The target is a STAS/SEC14 domain-containing protein from Corallococcus, possibly just one domain of it: MAVLREWVFGTQRVSLEDSDILWIKVRGAFSETDVRELVDLFHELEAGPDKPLYLVADLSTSEGLSVAPRKYLAKHLSPTWFRAVCFFGAKRTHREVLRALVAVVNFTSGTRVEAEFVDSEARARAWLESHRRRQQAAPR

The starting binder is a nanobody (VHH): DVQLVESGGGLVQPGGSLRLSCAASESIFRGHFMAWYRQGPGEQRELVAVIFADGLPFYADSVKGRFTISRDNAKNMVYLLMSNLRPEDTAVYYCNRDPSLPWGQGTQVTVSS

Folding the sequences together gives this model.
């Protein structure tokens, strides 16, 4: 793993791999302060259509998102920041919150980001590698 | 096989109100977020409101403050209370969880003088 930079937001650990893969390890509740720092990080990395990122989130030790962080993410996330998103290790109830959040972000923007839910880091890496191959093999 | 049934649409004057209802199968509804969408003439279907399984609502900017989404988990029902209706709210309204799932027939809302 070619980790270029790392950050810590409260109990959350974030790292950038290969200049375009942002890994998030969630421990406990992802607070409103934590989501503000994450949004600020996307701006710092200049994420957008010219420089979209993969986001891979480890939710195996997550306690979820309460109302305030959900509202903040829905208002401030841009789907143009993402090449694709993968979540792993989440409980079913937490997956549903994230599916709803993705639906909100995609429809308010008119841009559709691909989001996938898998069981493990190994499956997330396999999905990521498969996604990269599909993007490189697409005509035009 | 009908899994989503929308109702409550109709013709109303600007400034009027309507309450839409959505009956969903348990497999679509239980434990999941639900949403209302709408499709105007010649337009793509757009999200209007989302309600999380725990009742937290979310609204498109165009309807914020005028529409209220709610749910009855015991009855597998979702509602959309529409107030202060405008001509641009004219559309077929659909409920669903996910655009990849089959759609119901929808319910027509027409706002005109």

The site is mostly helical. Target residues V67, R70, K71 and A74 form one stretch, and a second runs from R92 to T108, with charged R92, E96 and R99 leading into nonpolar A100, L101, A103, V104 and F107. Loop residues G110 and R112 follow. Numbering is sequential along each chain, with no antibody scheme applied. All structures and binding outcomes here are computational estimates, and none has been measured.

Each candidate puts one or two binder mutations into the baseline, the best design so far, and is compared with it.

V50W+D54E is far inferior to the starting design by the score. In the binder's CDR2, V50 rests against target V104 and D54 forms a salt bridge with target R70. The candidate has no reliable pose. Tryptophan may be too bulky, or the longer glutamate may misplace the charge, but the two effects can't be separated.

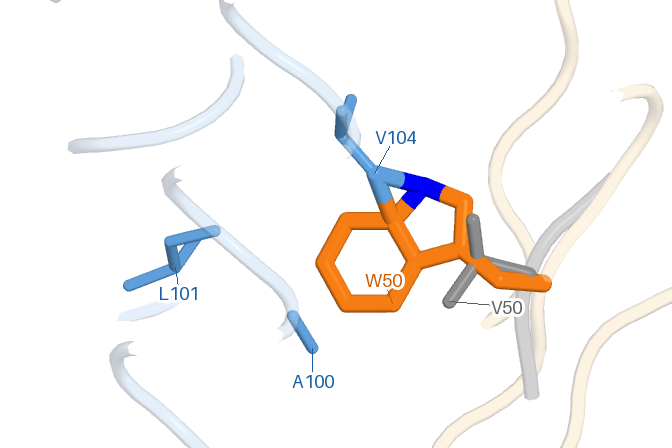
V50W beside target A100, L101 and V104, with the old side chain gray, the new one orange and target residues blue. Dashes in these pictures mark polar contacts in a single prediction; the description keeps to bonds found in a majority of the models.

H32W also scores as inferior, though less severely. The CDR1 histidine hydrogen-bonds to target R92 and E96, and with tryptophan the complex can't be modelled confidently. A large, mostly nonpolar ring probably suits this charged patch poorly.

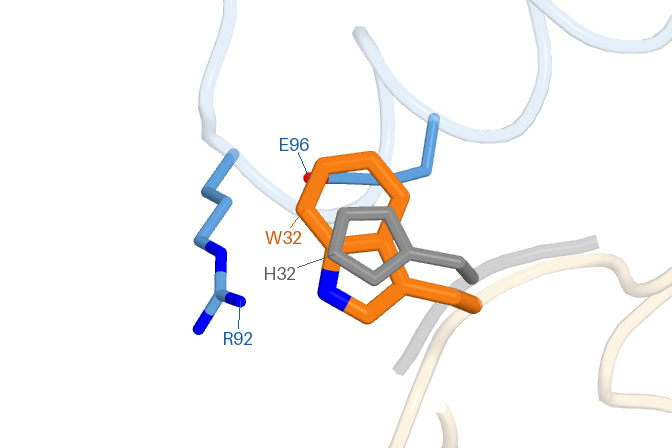
H32W with target R92 and E96.

V50L+P99Y is superior by the score and becomes the baseline. Leucine at 50 meets target A100, where valine met V104. In CDR3, P99 had no consistent partner, while the tyrosine lies against target F107 and R112, although binder F58 loses target K71. An aromatic ring is a natural match for a phenyl ring and a guanidinium group, but either mutation could be responsible for the gain.

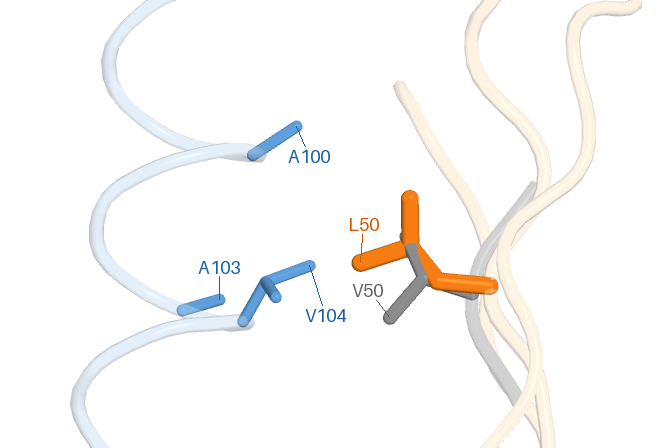
V50L near target A100, A103 and V104.

With F33W+F58I, the score gives an inferior result. Binder W33 keeps the phenylalanine's contacts with target R99, A100 and A103 and adds E96, including a hydrogen bond to its backbone. Binder H32 also picks up a hydrogen bond to target R92. In CDR2, I58 retains target V104 but gives up A74. The added contacts bring no net benefit, and it is unclear which mutation costs more.

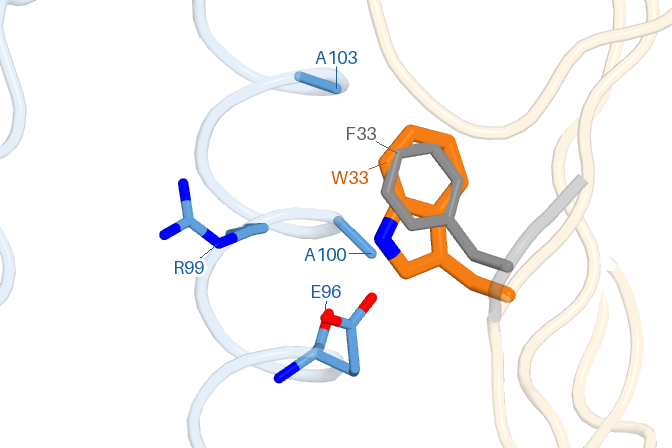
F33W with target E96, R99, A100 and A103.

G31W+F52V is inferior by a wide margin. Binder G31 only grazes target E96, whereas F52 sits among target R70, V97, A100 and L101. No convincing pose emerges for the pair. Valine would likely leave much of the ring's space empty, though a tryptophan in place of glycine could also disturb CDR1.

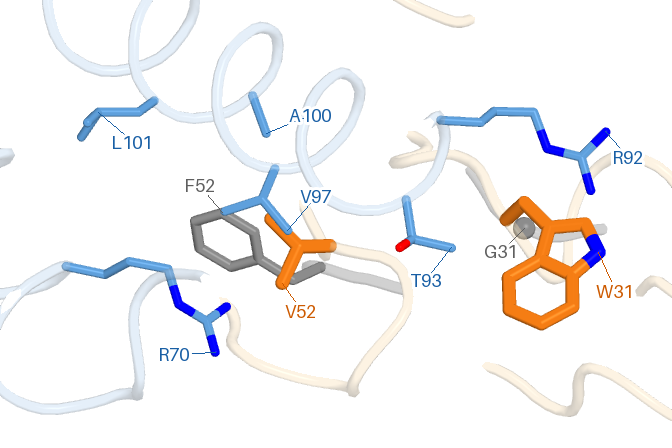
G31W+F52V amid target R70, R92, T93, V97, A100 and L101.

The score rates L50M inferior. Methionine keeps leucine's contact with target A100 and reaches V104 too, so the contacts don't explain the drop. Its greater flexibility may be a cost.

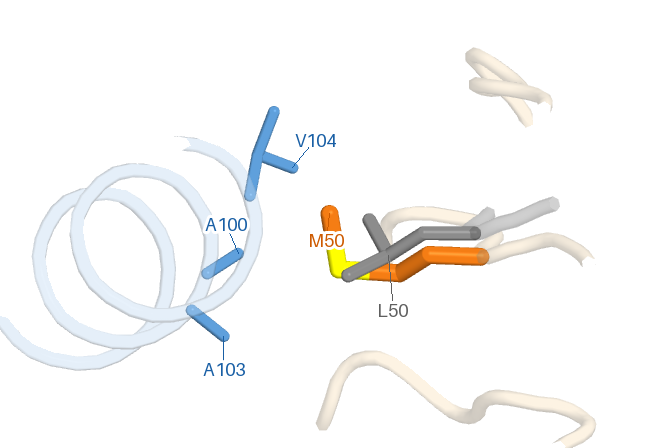
L50M beside target A100, A103 and V104.

F33L+F52I comes out far inferior. Both binder rings lie against target A100, with F33 extending toward R99 and A103 and F52 toward V97 and L101. With both aliphatic, there is no dependable pose, which suggests that hydrophobicity alone is not enough here.

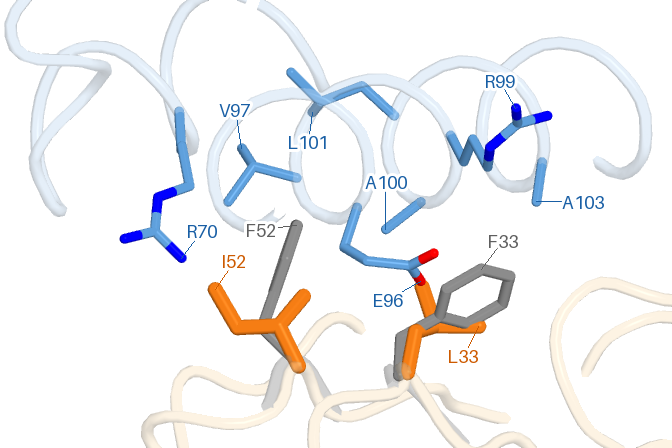
F33L+F52I laid onto the baseline's pose, with target R70, V97, R99, A100, L101 and A103.

F33Y+D54Q, too, is far inferior by the score. It adds a hydroxyl to the ring facing target R99, A100 and A103, and removes the charge that paired with target R70. Either could account for the uncertain pose that results.

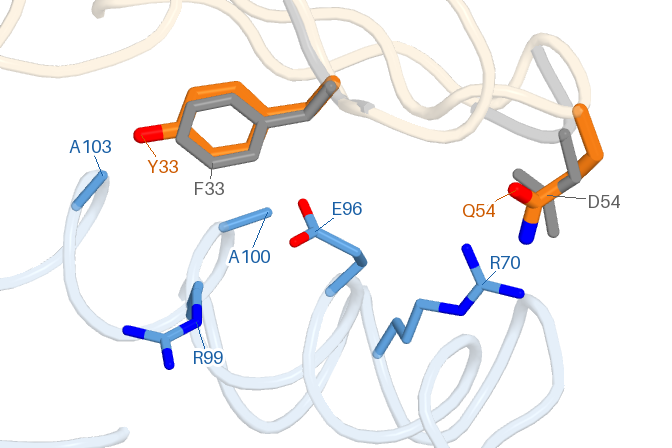
F33Y+D54Q superimposed on the baseline's pose, near target R70, E96, R99, A100 and A103.

F33L alone scores as greatly inferior. This one change is enough to leave the binder without a trustworthy pose. The flat phenyl ring probably covers target A100, A103 and the stem of R99 in a way that leucine can't.

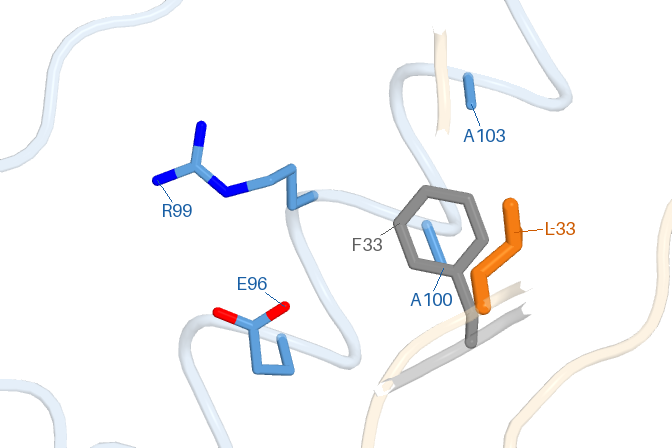
F33L with target E96, R99, A100 and A103.

For F52Y+F58I, the score is again far inferior. Binder Y52 still meets target V97 and A100 but loses R70 and L101, while I58 holds V104 and loses A74. The hydroxyl may keep the ring from seating fully, although the mutations share the result.

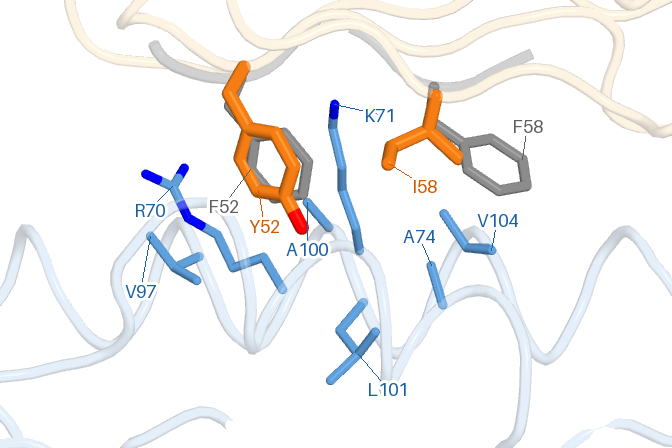
F52Y+F58I among target R70, K71, A74, V97, A100, L101 and V104.

F33S+Y99F is heavily inferior by the score. Serine only brushes target E96 and A100, and binder F99 keeps target R112 but not F107. Binder L50 gains target V104, while binder D98 ends up near the like-charged target E96. Given F33L, losing the ring at 33 is the likelier cause, so this says little about the tyrosine's hydroxyl.

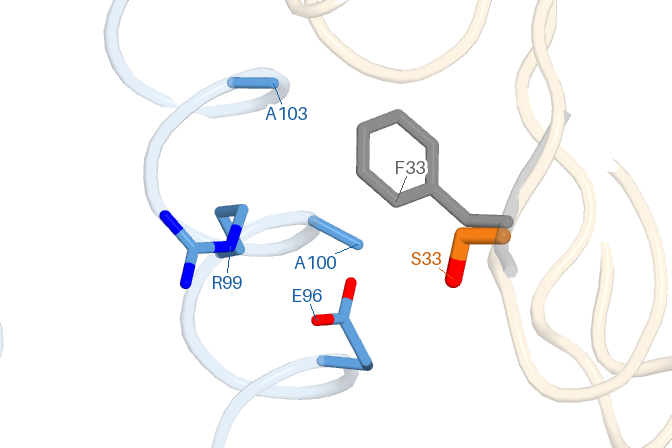
F33S facing target E96, R99, A100 and A103.

F33L+L50I ranks as far inferior. Both positions contacted target A100 before, and the candidate can't be placed with confidence. Since F33L does this by itself, isoleucine at 50 remains unjudged.

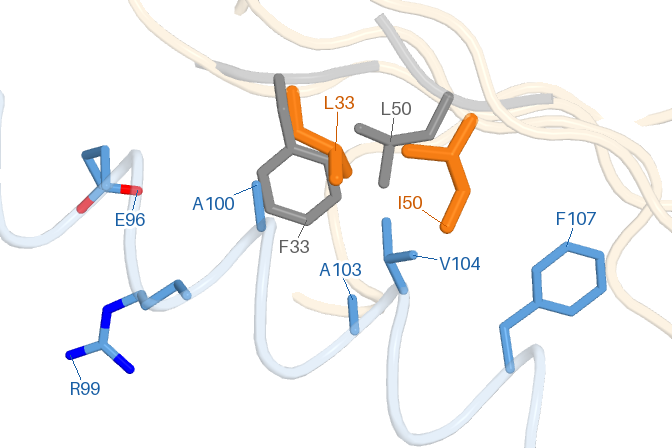
F33L+L50I near target E96, R99, A100, A103, V104 and F107.

H32R is superior by the score and is carried forward. The histidine hydrogen-bonded to target E96, and the arginine lies against that residue, though close to the like-charged target R92. CDR3 gains two salt bridges, binder R97 to target E96 and binder D98 to target R99, with binder R97 also nearing target R99. The wider charge network plausibly outweighs the repulsions.

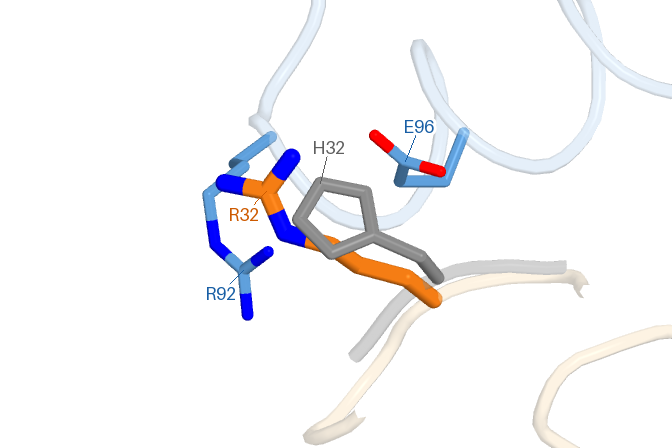
H32R with target R92 and E96.

D98G is inferior to this new baseline. Glycine loses the salt bridge to target R99, and binder R97 loses its bridge to target E96 as well. Binder Y99 now hydrogen-bonds to target E96 and leans on target R99, apparently without compensating. The aspartate may help organize CDR3.

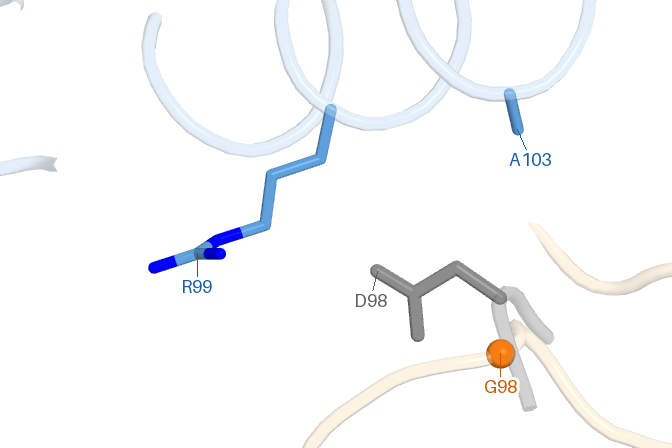
D98G beside target R99 and A103.

By the score, L56W+D98Y is inferior. In CDR2, tryptophan adds target K71 to leucine's contacts with V67 and R70. Binder Y98 trades the salt bridge for contact with target A103 and a hydrogen bond to N106. Binder L47 and Y99 gain target V104 and R112 respectively, but F52 loses target L101. The missing bridge would fit the D98G result, though W56 may contribute.

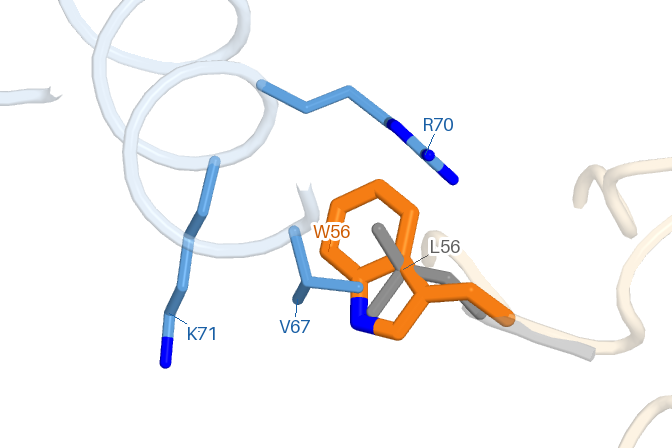
L56W with target V67, R70 and K71.

F58I on its own is superior by the score, so it joins the baseline. In this background the phenylalanine touched target V104, and isoleucine meets A74 instead. Binder F33 gains target A103, framework L47 gains V104, and binder Y99 gains R112. A smaller side chain may let its neighbors settle closer. This casts suspicion on F33W and F52Y in the earlier pairs, although those were made before H32R.

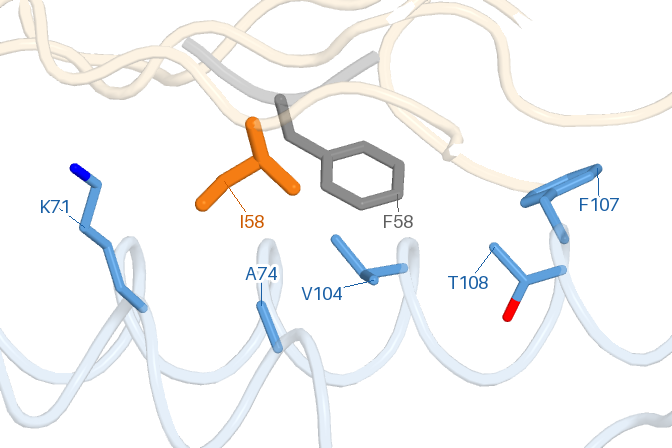
F58I among target K71, A74, V104, F107 and T108.

F52Y+L56F turns out far inferior. Binder F52 filled the space by target R70, V97, A100 and L101, with L56 along V67, R70 and K71, and the candidate yields no credible pose. Both candidates with F52Y do very poorly, which points to the hydroxyl without isolating it.

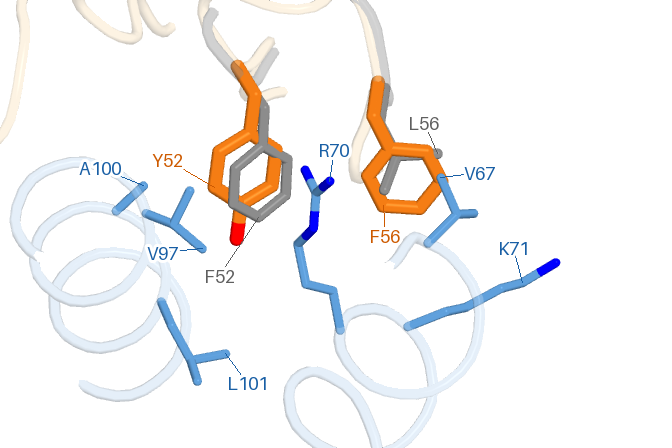
F52Y+L56F near target V67, R70, K71, V97, A100 and L101.

L56D earns an inferior score. Aspartate keeps target V67 and forms salt bridges with R70 and K71, and the backbone of binder P57 hydrogen-bonds to K71. However, binder F52 loses target L101 and I58 loses A74. The new charge pairs seem not to repay the lost nonpolar packing.

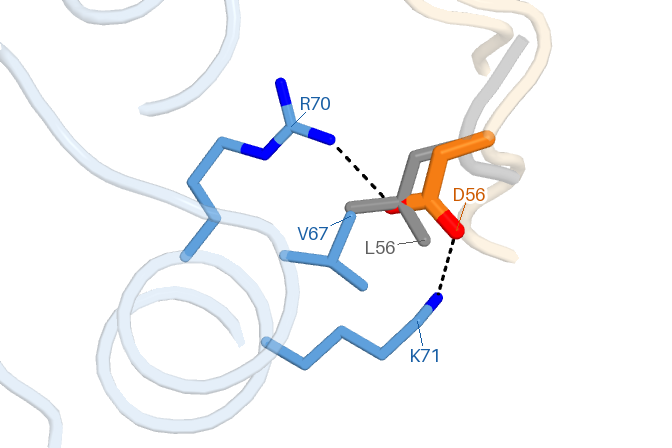
L56D with target V67, R70 and K71.

The best design overall carries H32R+V50L+F58I+P99Y. It is far superior to the start by the score, and its interface is predicted with confidence: DVQLVESGGGLVQPGGSLRLSCAASESIFRGRFMAWYRQGPGEQRELVALIFADGLPIYADSVKGRFTISRDNAKNMVYLLMSNLRPEDTAVYYCNRDYSLPWGQGTQVTVSS

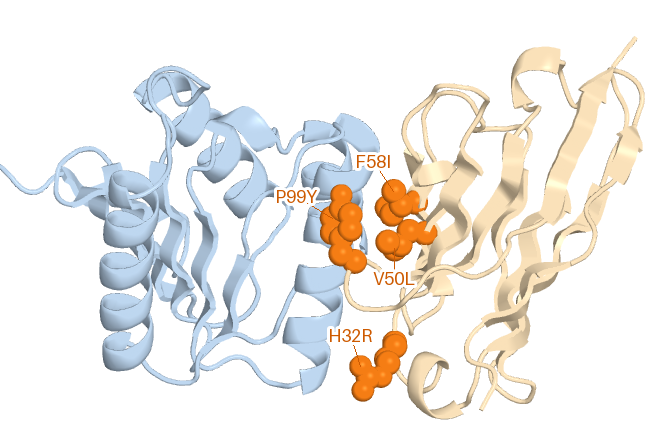
The whole final complex, with the target pale blue, the binder pale orange and side chains that differ from the start as orange spheres.

The predictions favor a nonpolar core around target A100, with phenylalanine at binder 33 and 52. The evidence is firmest at 33, where leucine alone is very costly. Every candidate that changes 52 also does very poorly, though each carries a second mutation. Around that core, they favor medium aliphatic side chains: leucine at 50 against target A100, leucine at 56 along V67, R70 and K71, and isoleucine at 58 against A74. Target F107 is covered by binder Y99 and framework Y37, L47 and W103, although the framework positions were never varied.

At the charged edges, the models prefer arginine at binder 32, which joins binder R97 in salt bridges to target E96. Binder D54 pairs with target R70 and was never changed alone. D98 also looks worth keeping, even though its bridge to target R99 is absent from the final model.

The changes to avoid, on these predictions, are replacing either core ring, tryptophan at 32, methionine at 50, aspartate at 56 and glycine at 98. Extra contacts at one position do not reliably improve predicted binding, so check what the neighboring residues gain or lose too.